Reading a nanobody interface with Spt5

The target is transcription elongation factor Spt5 from TACK group archaea, possibly one domain of it: MSEVTESHLFALRTTGGQEKVVLRQLEAKMRSGELDVQSVLIVDNLKGYVVIEANDPQVMFMATQGLRHVKGQLRGELEFSEIENYLIKKSTVSELAVDGTVEVIGGPFKGMKATITRVDHDKEEATVILLDAPYQLPVTVDANYLKPVAS

The starting binder is a nanobody: QVQLQESGGGLVQAGGSLRLSCAVSGSNFRIFDGDWYRQAPGKQRELVASLYNDGSTNYADSVKGRFTITRDNAKNTVYLQMNSLKPEDTAVYYCHADLIYDYDDDYSYDYWGQGTQVTVSS

Modelled complex:
Amino acid sequence: MSEVTESHLFALRTTGGQEKVVLRQLEAKMRSGELDVQSVLIVDNLKGYVVIEANDPQVMFMATQGLRHVKGQLRGELEFSEIENYLIKKSTVSELAVDGTVEVIGGPFKGMKATITRVDHDKEEATVILLDAPYQLPVTVDANYLKPVAS
Amino acid sequence: QVQLQESGGGLVQAGGSLRLSCAVSGSNFRIFDGDWYRQAPGKQRELVASLYNDGSTNYADSVKGRFTITRDNAKNTVYLQMNSLKPEDTAVYYCHADLIYDYDDDYSYDYWGQGTQVTVSS
Repeated sequence: MSEVTESHLFALRTTGGQEKVVLRQLEAKMRSGELDVQSVLIVDNLKGYVVIEANDPQVMFMATQGLRHVKGQLRGELEFSEIENYLIKKSTVSELAVDGTVEVIGGPFKGMKATITRVDHDKEEATVILLDAPYQLPVTVDANYLKPVAS
Repeated sequence: QVQLQESGGGLVQAGGSLRLSCAVSGSNFRIFDGDWYRQAPGKQRELVASLYNDGSTNYADSVKGRFTITRDNAKNTVYLQMNSLKPEDTAVYYCHADLIYDYDDDYSYDYWGQGTQVTVSS
């Protein structure tokens, strides 16, 4: 009688905006046989993470070393229900407008005011020019870290 | 503004050594991942060495055992120690780094240096 193989879900923490690069690195390891995992995926509304499905949790530690843009593996396993909520979540990025003034409420520029120069609805990101810096510094940040400010 | 500045290039005899440095200008950013690339005239840019956030390294086959990539977090600098240099190592060497404001920062930014010439005479 064959043993039932269970799938386990794990997450790698990545730097924001680099999830596809991390996914390509993992796919290359899968093709070379270095990584024995079942699937690797990016969830649109789960920024800064790449999800890995594997039958054997032990492979995660040995196979994910030496990856660019990786902050580490989250401890523990994920339930599919935790990911499912992100698959149906609607973006709030539609409230952001080019030339609008926002406050950054997360990340390294938290507390700074900025002007939006570009909105990417598909990635839920916005490019901003910081108003509080001594020079214009365009940065792309998660739209959820931006709060519109009345002009 | 954040910039990467290479230094340490120059002319050296075959069999000699050079140490390249790549320093980050800007006190609010640190190197998360660092790489060295090189480009010889008429050739495509190629990866020479990588230093990852987890401390591991990777090298092109042509430089293994001769080149060593290291970092100094206090100086926010990545180094490439090049030993037993050969004329085929002649190229412009470019620093590439993924910069992050803090370890828990959500975003990182890729930057390139302007390049430093390394010339190895026979």

The nanobody's three binding loops, CDR1 to CDR3, meet the target's loop from Gly66 to Val70, the strand residue Lys71, and another loop carrying Thr15 and Gly16. Numbering is sequential along each chain, with no antibody scheme. All structures and binding effects here are computed, not measured, and may be mistaken. Each trial mutates the current lead, the best binder so far, and is compared with it.

Problem 1. In CDR1, Phe32 rests against the target's Thr15, His69, Val70 and Lys71. Is F32L predicted to strengthen binding?

Solution. Yes, greatly, and it becomes the current lead. Leu32 touches only His69 and Lys71, and the binder's Asp98 lets go of His69. A smaller, flexible side chain may fit more easily, though the contacts alone do not explain the gain.

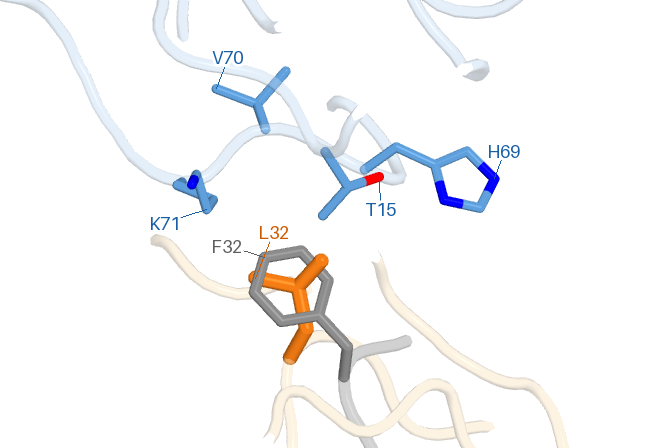
F32L beside target Thr15, His69, Val70 and Lys71, with the old side chain gray, the new one orange and the target's residues blue. Throughout, dashed lines are the polar contacts of just the one model drawn; the discussion ignores those that don't recur across predictions.

Problem 2. Leu32 lies against the target's His69 and Lys71, and Ser108 in CDR3 touches its Thr15. Is L32K+S108Y tolerated without loss of predicted affinity?

Solution. No, much affinity is lost in the model, which finds no reliable placement for the binder. Lysine may be repelled by Lys71, or tyrosine may crowd Thr15.

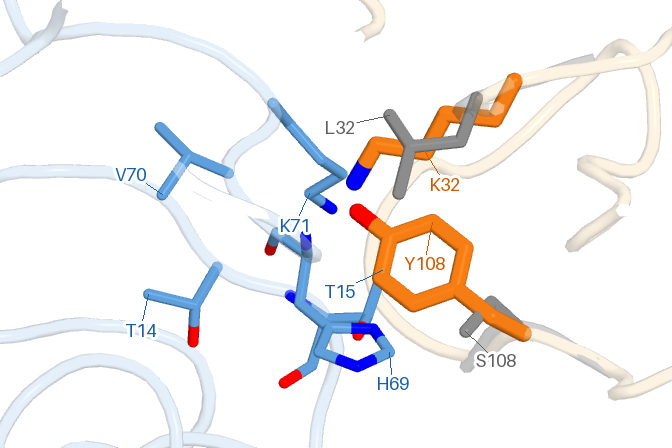
L32K+S108Y laid onto the earlier pose, near target Thr15, His69 and Lys71.

Problem 3. Asn53 in CDR2 hydrogen-bonds to the backbone of the target's Val70 and Lys71, and Asp98 in CDR3 now forms a salt bridge with its Arg68. Is the N53D+D98P variant expected to bind worse?

Solution. Yes, far worse, and its position is uncertain. Aspartate lacks asparagine's hydrogen-bond donor, while proline removes a charge and constrains the backbone. Either could be responsible.

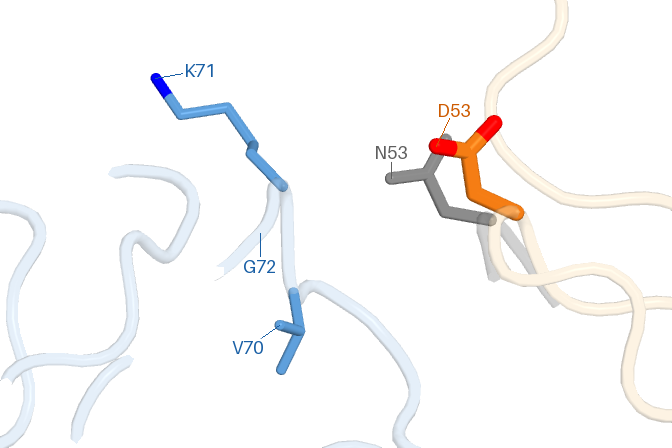
N53D laid onto the earlier pose, near target Val70, Lys71 and Gly72.

Problem 4. Tyr52 in CDR2 lies along the target's Gly66, Leu67 and Arg68, and Tyr107 in CDR3 covers its Gly16. Does Y52D+Y107F improve modelled complementarity?

Solution. No, predicted binding worsens sharply, with no dependable pose. Losing the broad ring at 52 seems the likelier cause, but the missing hydroxyl at 107 could also matter.

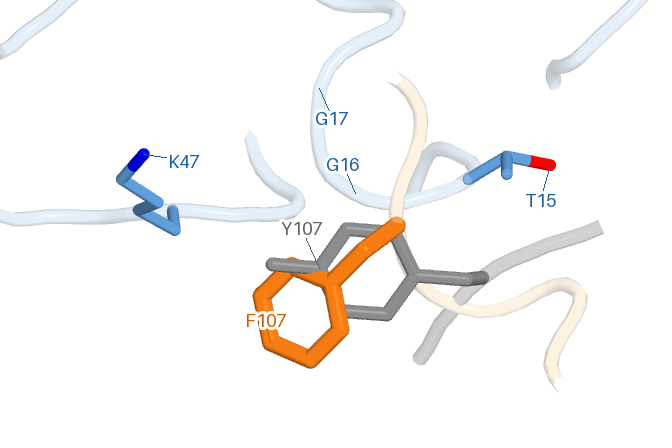
Y107F near target Thr15, Gly16 and Lys47.

Problem 5. Leu32 contacts the target's His69 and Lys71, while Asp35 in CDR1 pairs with its Arg68. Does L32Y+D35Y strengthen predicted binding?

Solution. No, it gets much weaker, and no convincing complex emerges. The pair restores aromatic bulk at 32 and removes a salt bridge, both plausible costs.

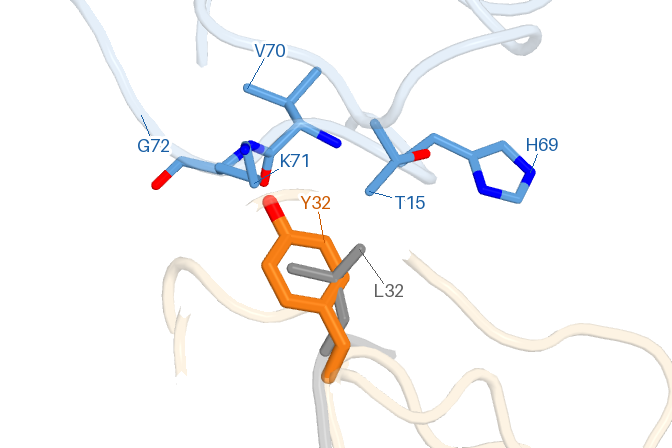
L32Y laid onto the earlier pose, near target His69, Val70 and Lys71.

Problem 6. Asp35 and Asp98 both form salt bridges with the target's Arg68. Does the model tolerate D35Q+D98N without loss of affinity?

Solution. No, predicted affinity falls steeply and the pose is unresolved. Amides can still hydrogen-bond but cannot balance arginine's charge, which suggests that Arg68 needs at least one acidic partner.

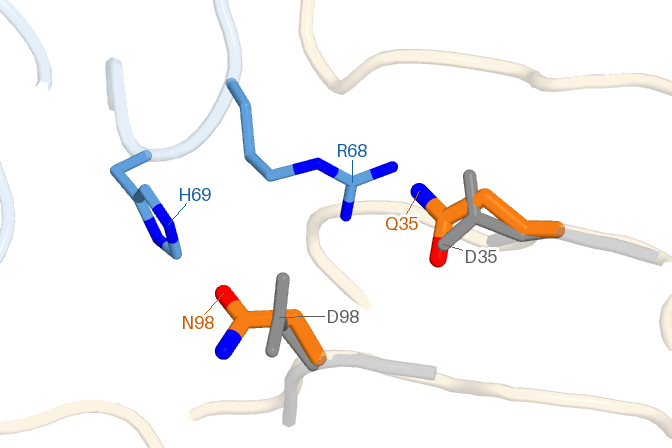
D35Q+D98N laid onto the earlier pose, near target Arg68 and His69.

Problem 7. Asp54 in CDR2 hydrogen-bonds to the backbone of the target's Gly66, and Asp106 in CDR3 makes a backbone-to-backbone bond with its Gly16. Is D54E+D106Y predicted to bind worse?

Solution. No, better, and it becomes the current lead. Both bonds survive, Glu54 reaches the target's Gln65, and Tyr106 settles against its Gly16 and Lys47. The larger side chains probably help by covering more surface, though their contributions cannot be separated.

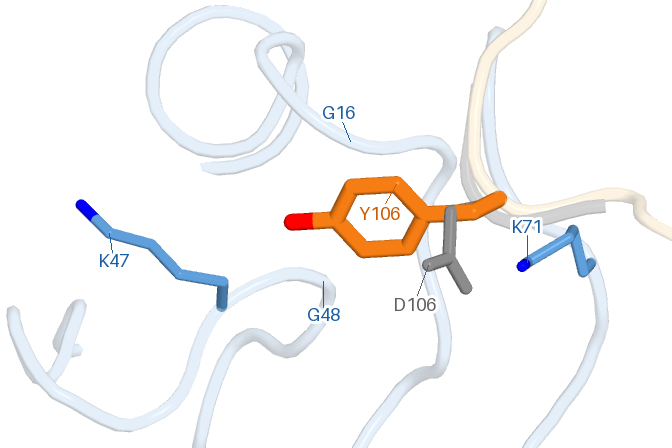
D106Y near target Gly16, Lys47 and Gly48.

Problem 8. Asp105 in CDR3 forms salt bridges with the target's Arg13 and Lys71, and its backbone also hydrogen-bonds to Lys71. Does D105P improve complementarity in the model?

Solution. No, predicted binding worsens. Pro105 keeps the backbone bond but loses both salt bridges, which likely accounts for the decline.

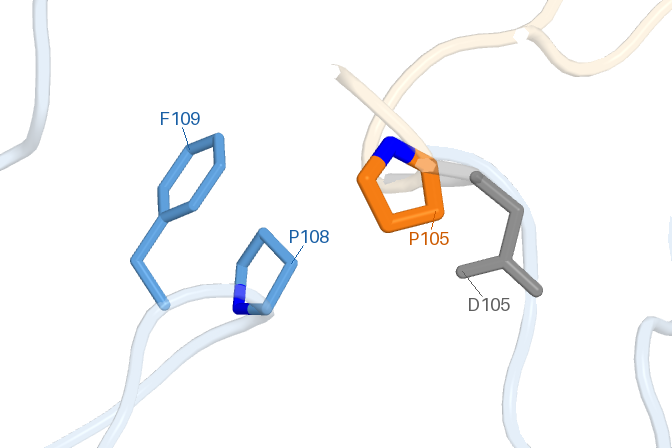
D105P near target Pro108 and Phe109, with the old binder laid onto the new pose.

Problem 9. Leu32 touches the target's His69 and Lys71, and Asn53 bonds to the backbone of its Val70 and Lys71. Is L32K+N53S expected to strengthen binding?

Solution. No, it is expected to weaken greatly, and the binder cannot be placed reliably. Lys32 again brings positive charge near Lys71, and serine may be too short to replace asparagine.

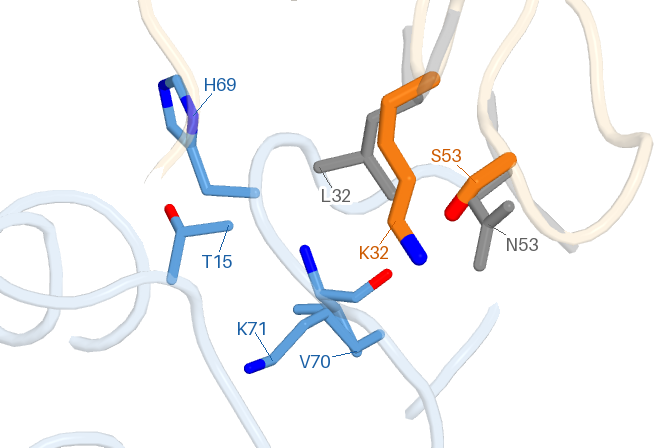
L32K+N53S laid onto the earlier pose, near target His69, Val70 and Lys71.

Problem 10. Tyr52 covers the target's Gly66 through Arg68, and Tyr107 rests on its Gly16. Is Y52E+Y107D tolerated without loss of computed affinity?

Solution. No, the predicted loss is large and the pose doubtful. Flat rings suit the exposed backbone around glycines, whereas acids are costly to bury. Even with Arg68 nearby, an acid at 52 has not helped in either pairing.

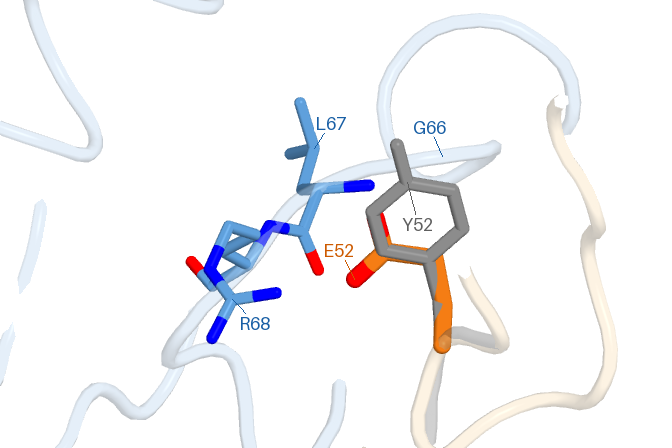
Y52E laid onto the earlier pose, near target Gly66, Leu67 and Arg68.

Problem 11. Ser56 in CDR2 hydrogen-bonds to the backbone of the target's Gly66. Is the S56L variant predicted to bind worse?

Solution. Yes, much worse, with no trustworthy pose. Leucine has no hydroxyl and needs more room, so this single mutation suggests that a small polar group matters here.

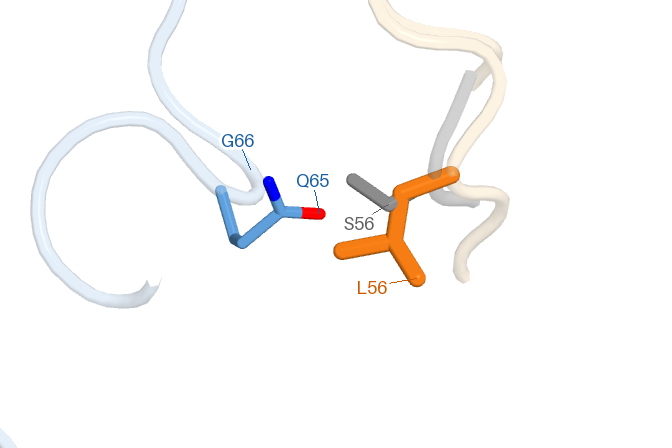
S56L near target Gln65 and Gly66.

Problem 12. Asp105 pairs with the target's Arg13 and Lys71, while Ser108 touches and hydrogen-bonds to its Thr15. Does D105P+S108D improve modelled complementarity?

Solution. Yes, predicted binding improves, and this becomes the current lead. Pro105 retains only the backbone bond to Lys71. Asp108 keeps the Thr15 contacts and adds a hydrogen bond to the target's His69. Since D105P alone was worse in trial 8, the gain points to S108D, probably through that new bond. S108D is not tested without the proline.

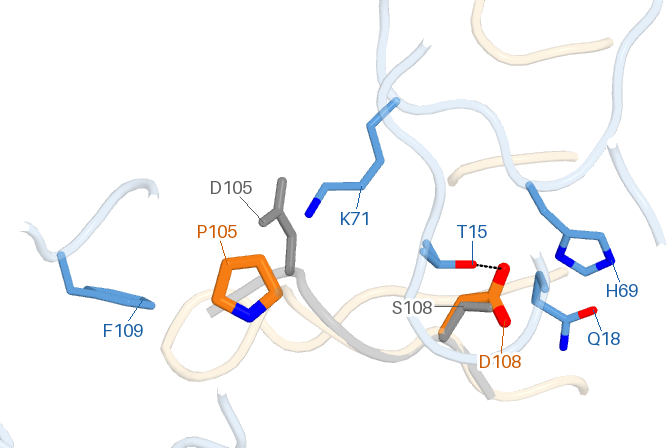
D105P+S108D near target Thr15, His69 and Lys71, with the old binder laid onto the new pose.

Problem 13. Asn53 bonds to the backbone of the target's Val70 and Lys71, while Asp104 in CDR3 only grazes its Pro138 and Thr140. Does N53D+D104Y strengthen binding in the model?

Solution. No, predicted binding is far weaker and the placement unclear. N53D, shared with trial 3, is a suspect, but bulk at 104 could also disturb CDR3.

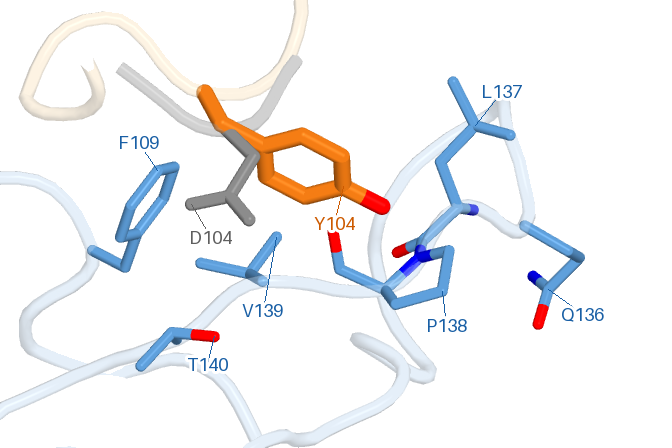
D104Y laid onto the earlier pose, near target Leu137, Pro138 and Thr140.

Problem 14. Asp33 in CDR1 sits against the target's Arg68 and hydrogen-bonds to the backbone of its His69. Is D33S tolerated without loss of predicted affinity?

Solution. No, much of it is lost. Ser33 makes no lasting contact, and the binder shifts. Its Tyr37 and Asp98 gain bonds to the target's Arg68 and His69 respectively, but its Leu32 leaves His69, Asn53 loses Val70, and Glu54 loses a contact with Thr64. Asp33 appears to hold its neighbours in register.

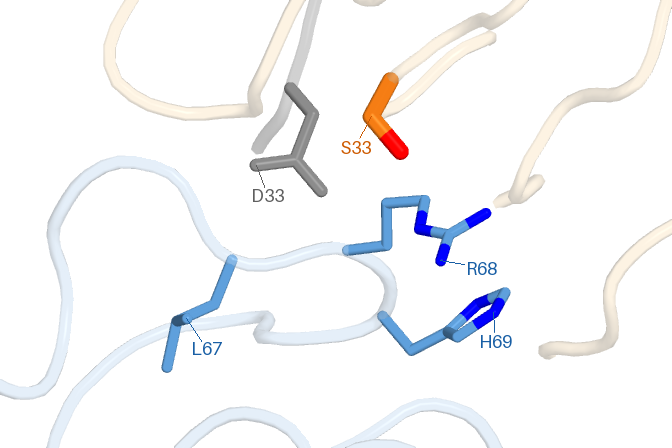
D33S near target Leu67, Arg68 and His69.

Problem 15. Asp35 pairs with the target's Arg68, and Asn53 bonds to the backbone of its Val70 and Lys71. Is D35E+N53Y expected to bind worse?

Solution. Yes, far worse. The pose moves, Glu35 scarcely reaches Arg68, and Tyr53 lies on the target's Val70, Lys71 and Gly72 without the hydrogen bonds. The binder's Tyr106 gains contact with Lys47, while its Glu54 leaves Thr64. Keeping the charge and adding surface apparently cannot replace well-placed polar contacts.

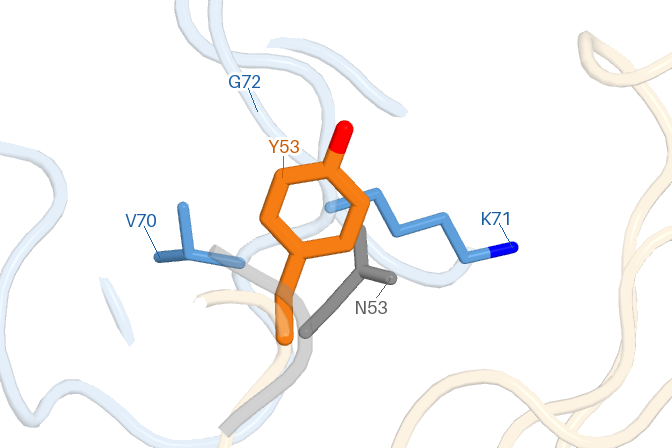
N53Y near target Val70, Lys71 and Gly72.

The best design comes from trial 12 and carries F32L+D54E+D105P+D106Y+S108D. It is predicted to bind far better than the start, with moderate confidence in the interface. Its sequence is: QVQLQESGGGLVQAGGSLRLSCAVSGSNFRILDGDWYRQAPGKQRELVASLYNEGSTNYADSVKGRFTITRDNAKNTVYLQMNSLKPEDTAVYYCHADLIYDYDPYYDYDYWGQGTQVTVSS

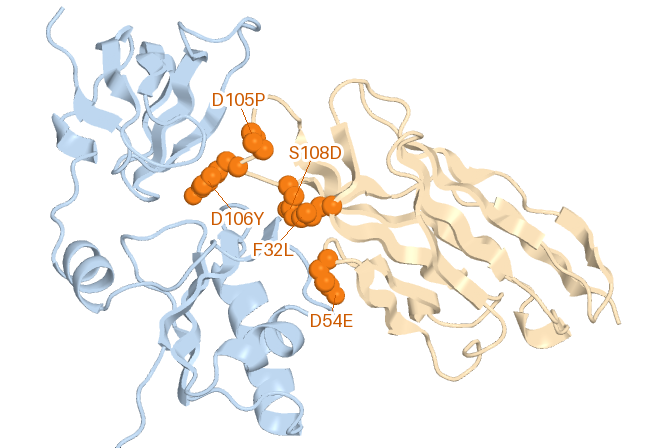
The final complex, with the target pale blue, the binder pale orange and the side chains that differ from the start as orange spheres.

The predictions favor a binder that closely follows the target from Gly66 to Lys71. Aspartates at binder positions 33, 35 and 98 surround Arg68, with Tyr52 lying alongside. Asn53, Glu54 and Ser56 hydrogen-bond to the target's backbone, and leucine suits position 32 better than phenylalanine. In the final CDR3, Asp108 links the target's Thr15 and His69, while Tyr106 and Tyr107 cover its Gly16 and hydrogen-bond to its Glu125.

The clearest things to avoid, on these predictions, are serine at 33, leucine at 56, and proline at 105 on its own. Evidence from paired mutations is less certain, but it argues against lysine or tyrosine at 32, acids at 52, replacing Asn53, and neutralizing the partners of the target's Arg68.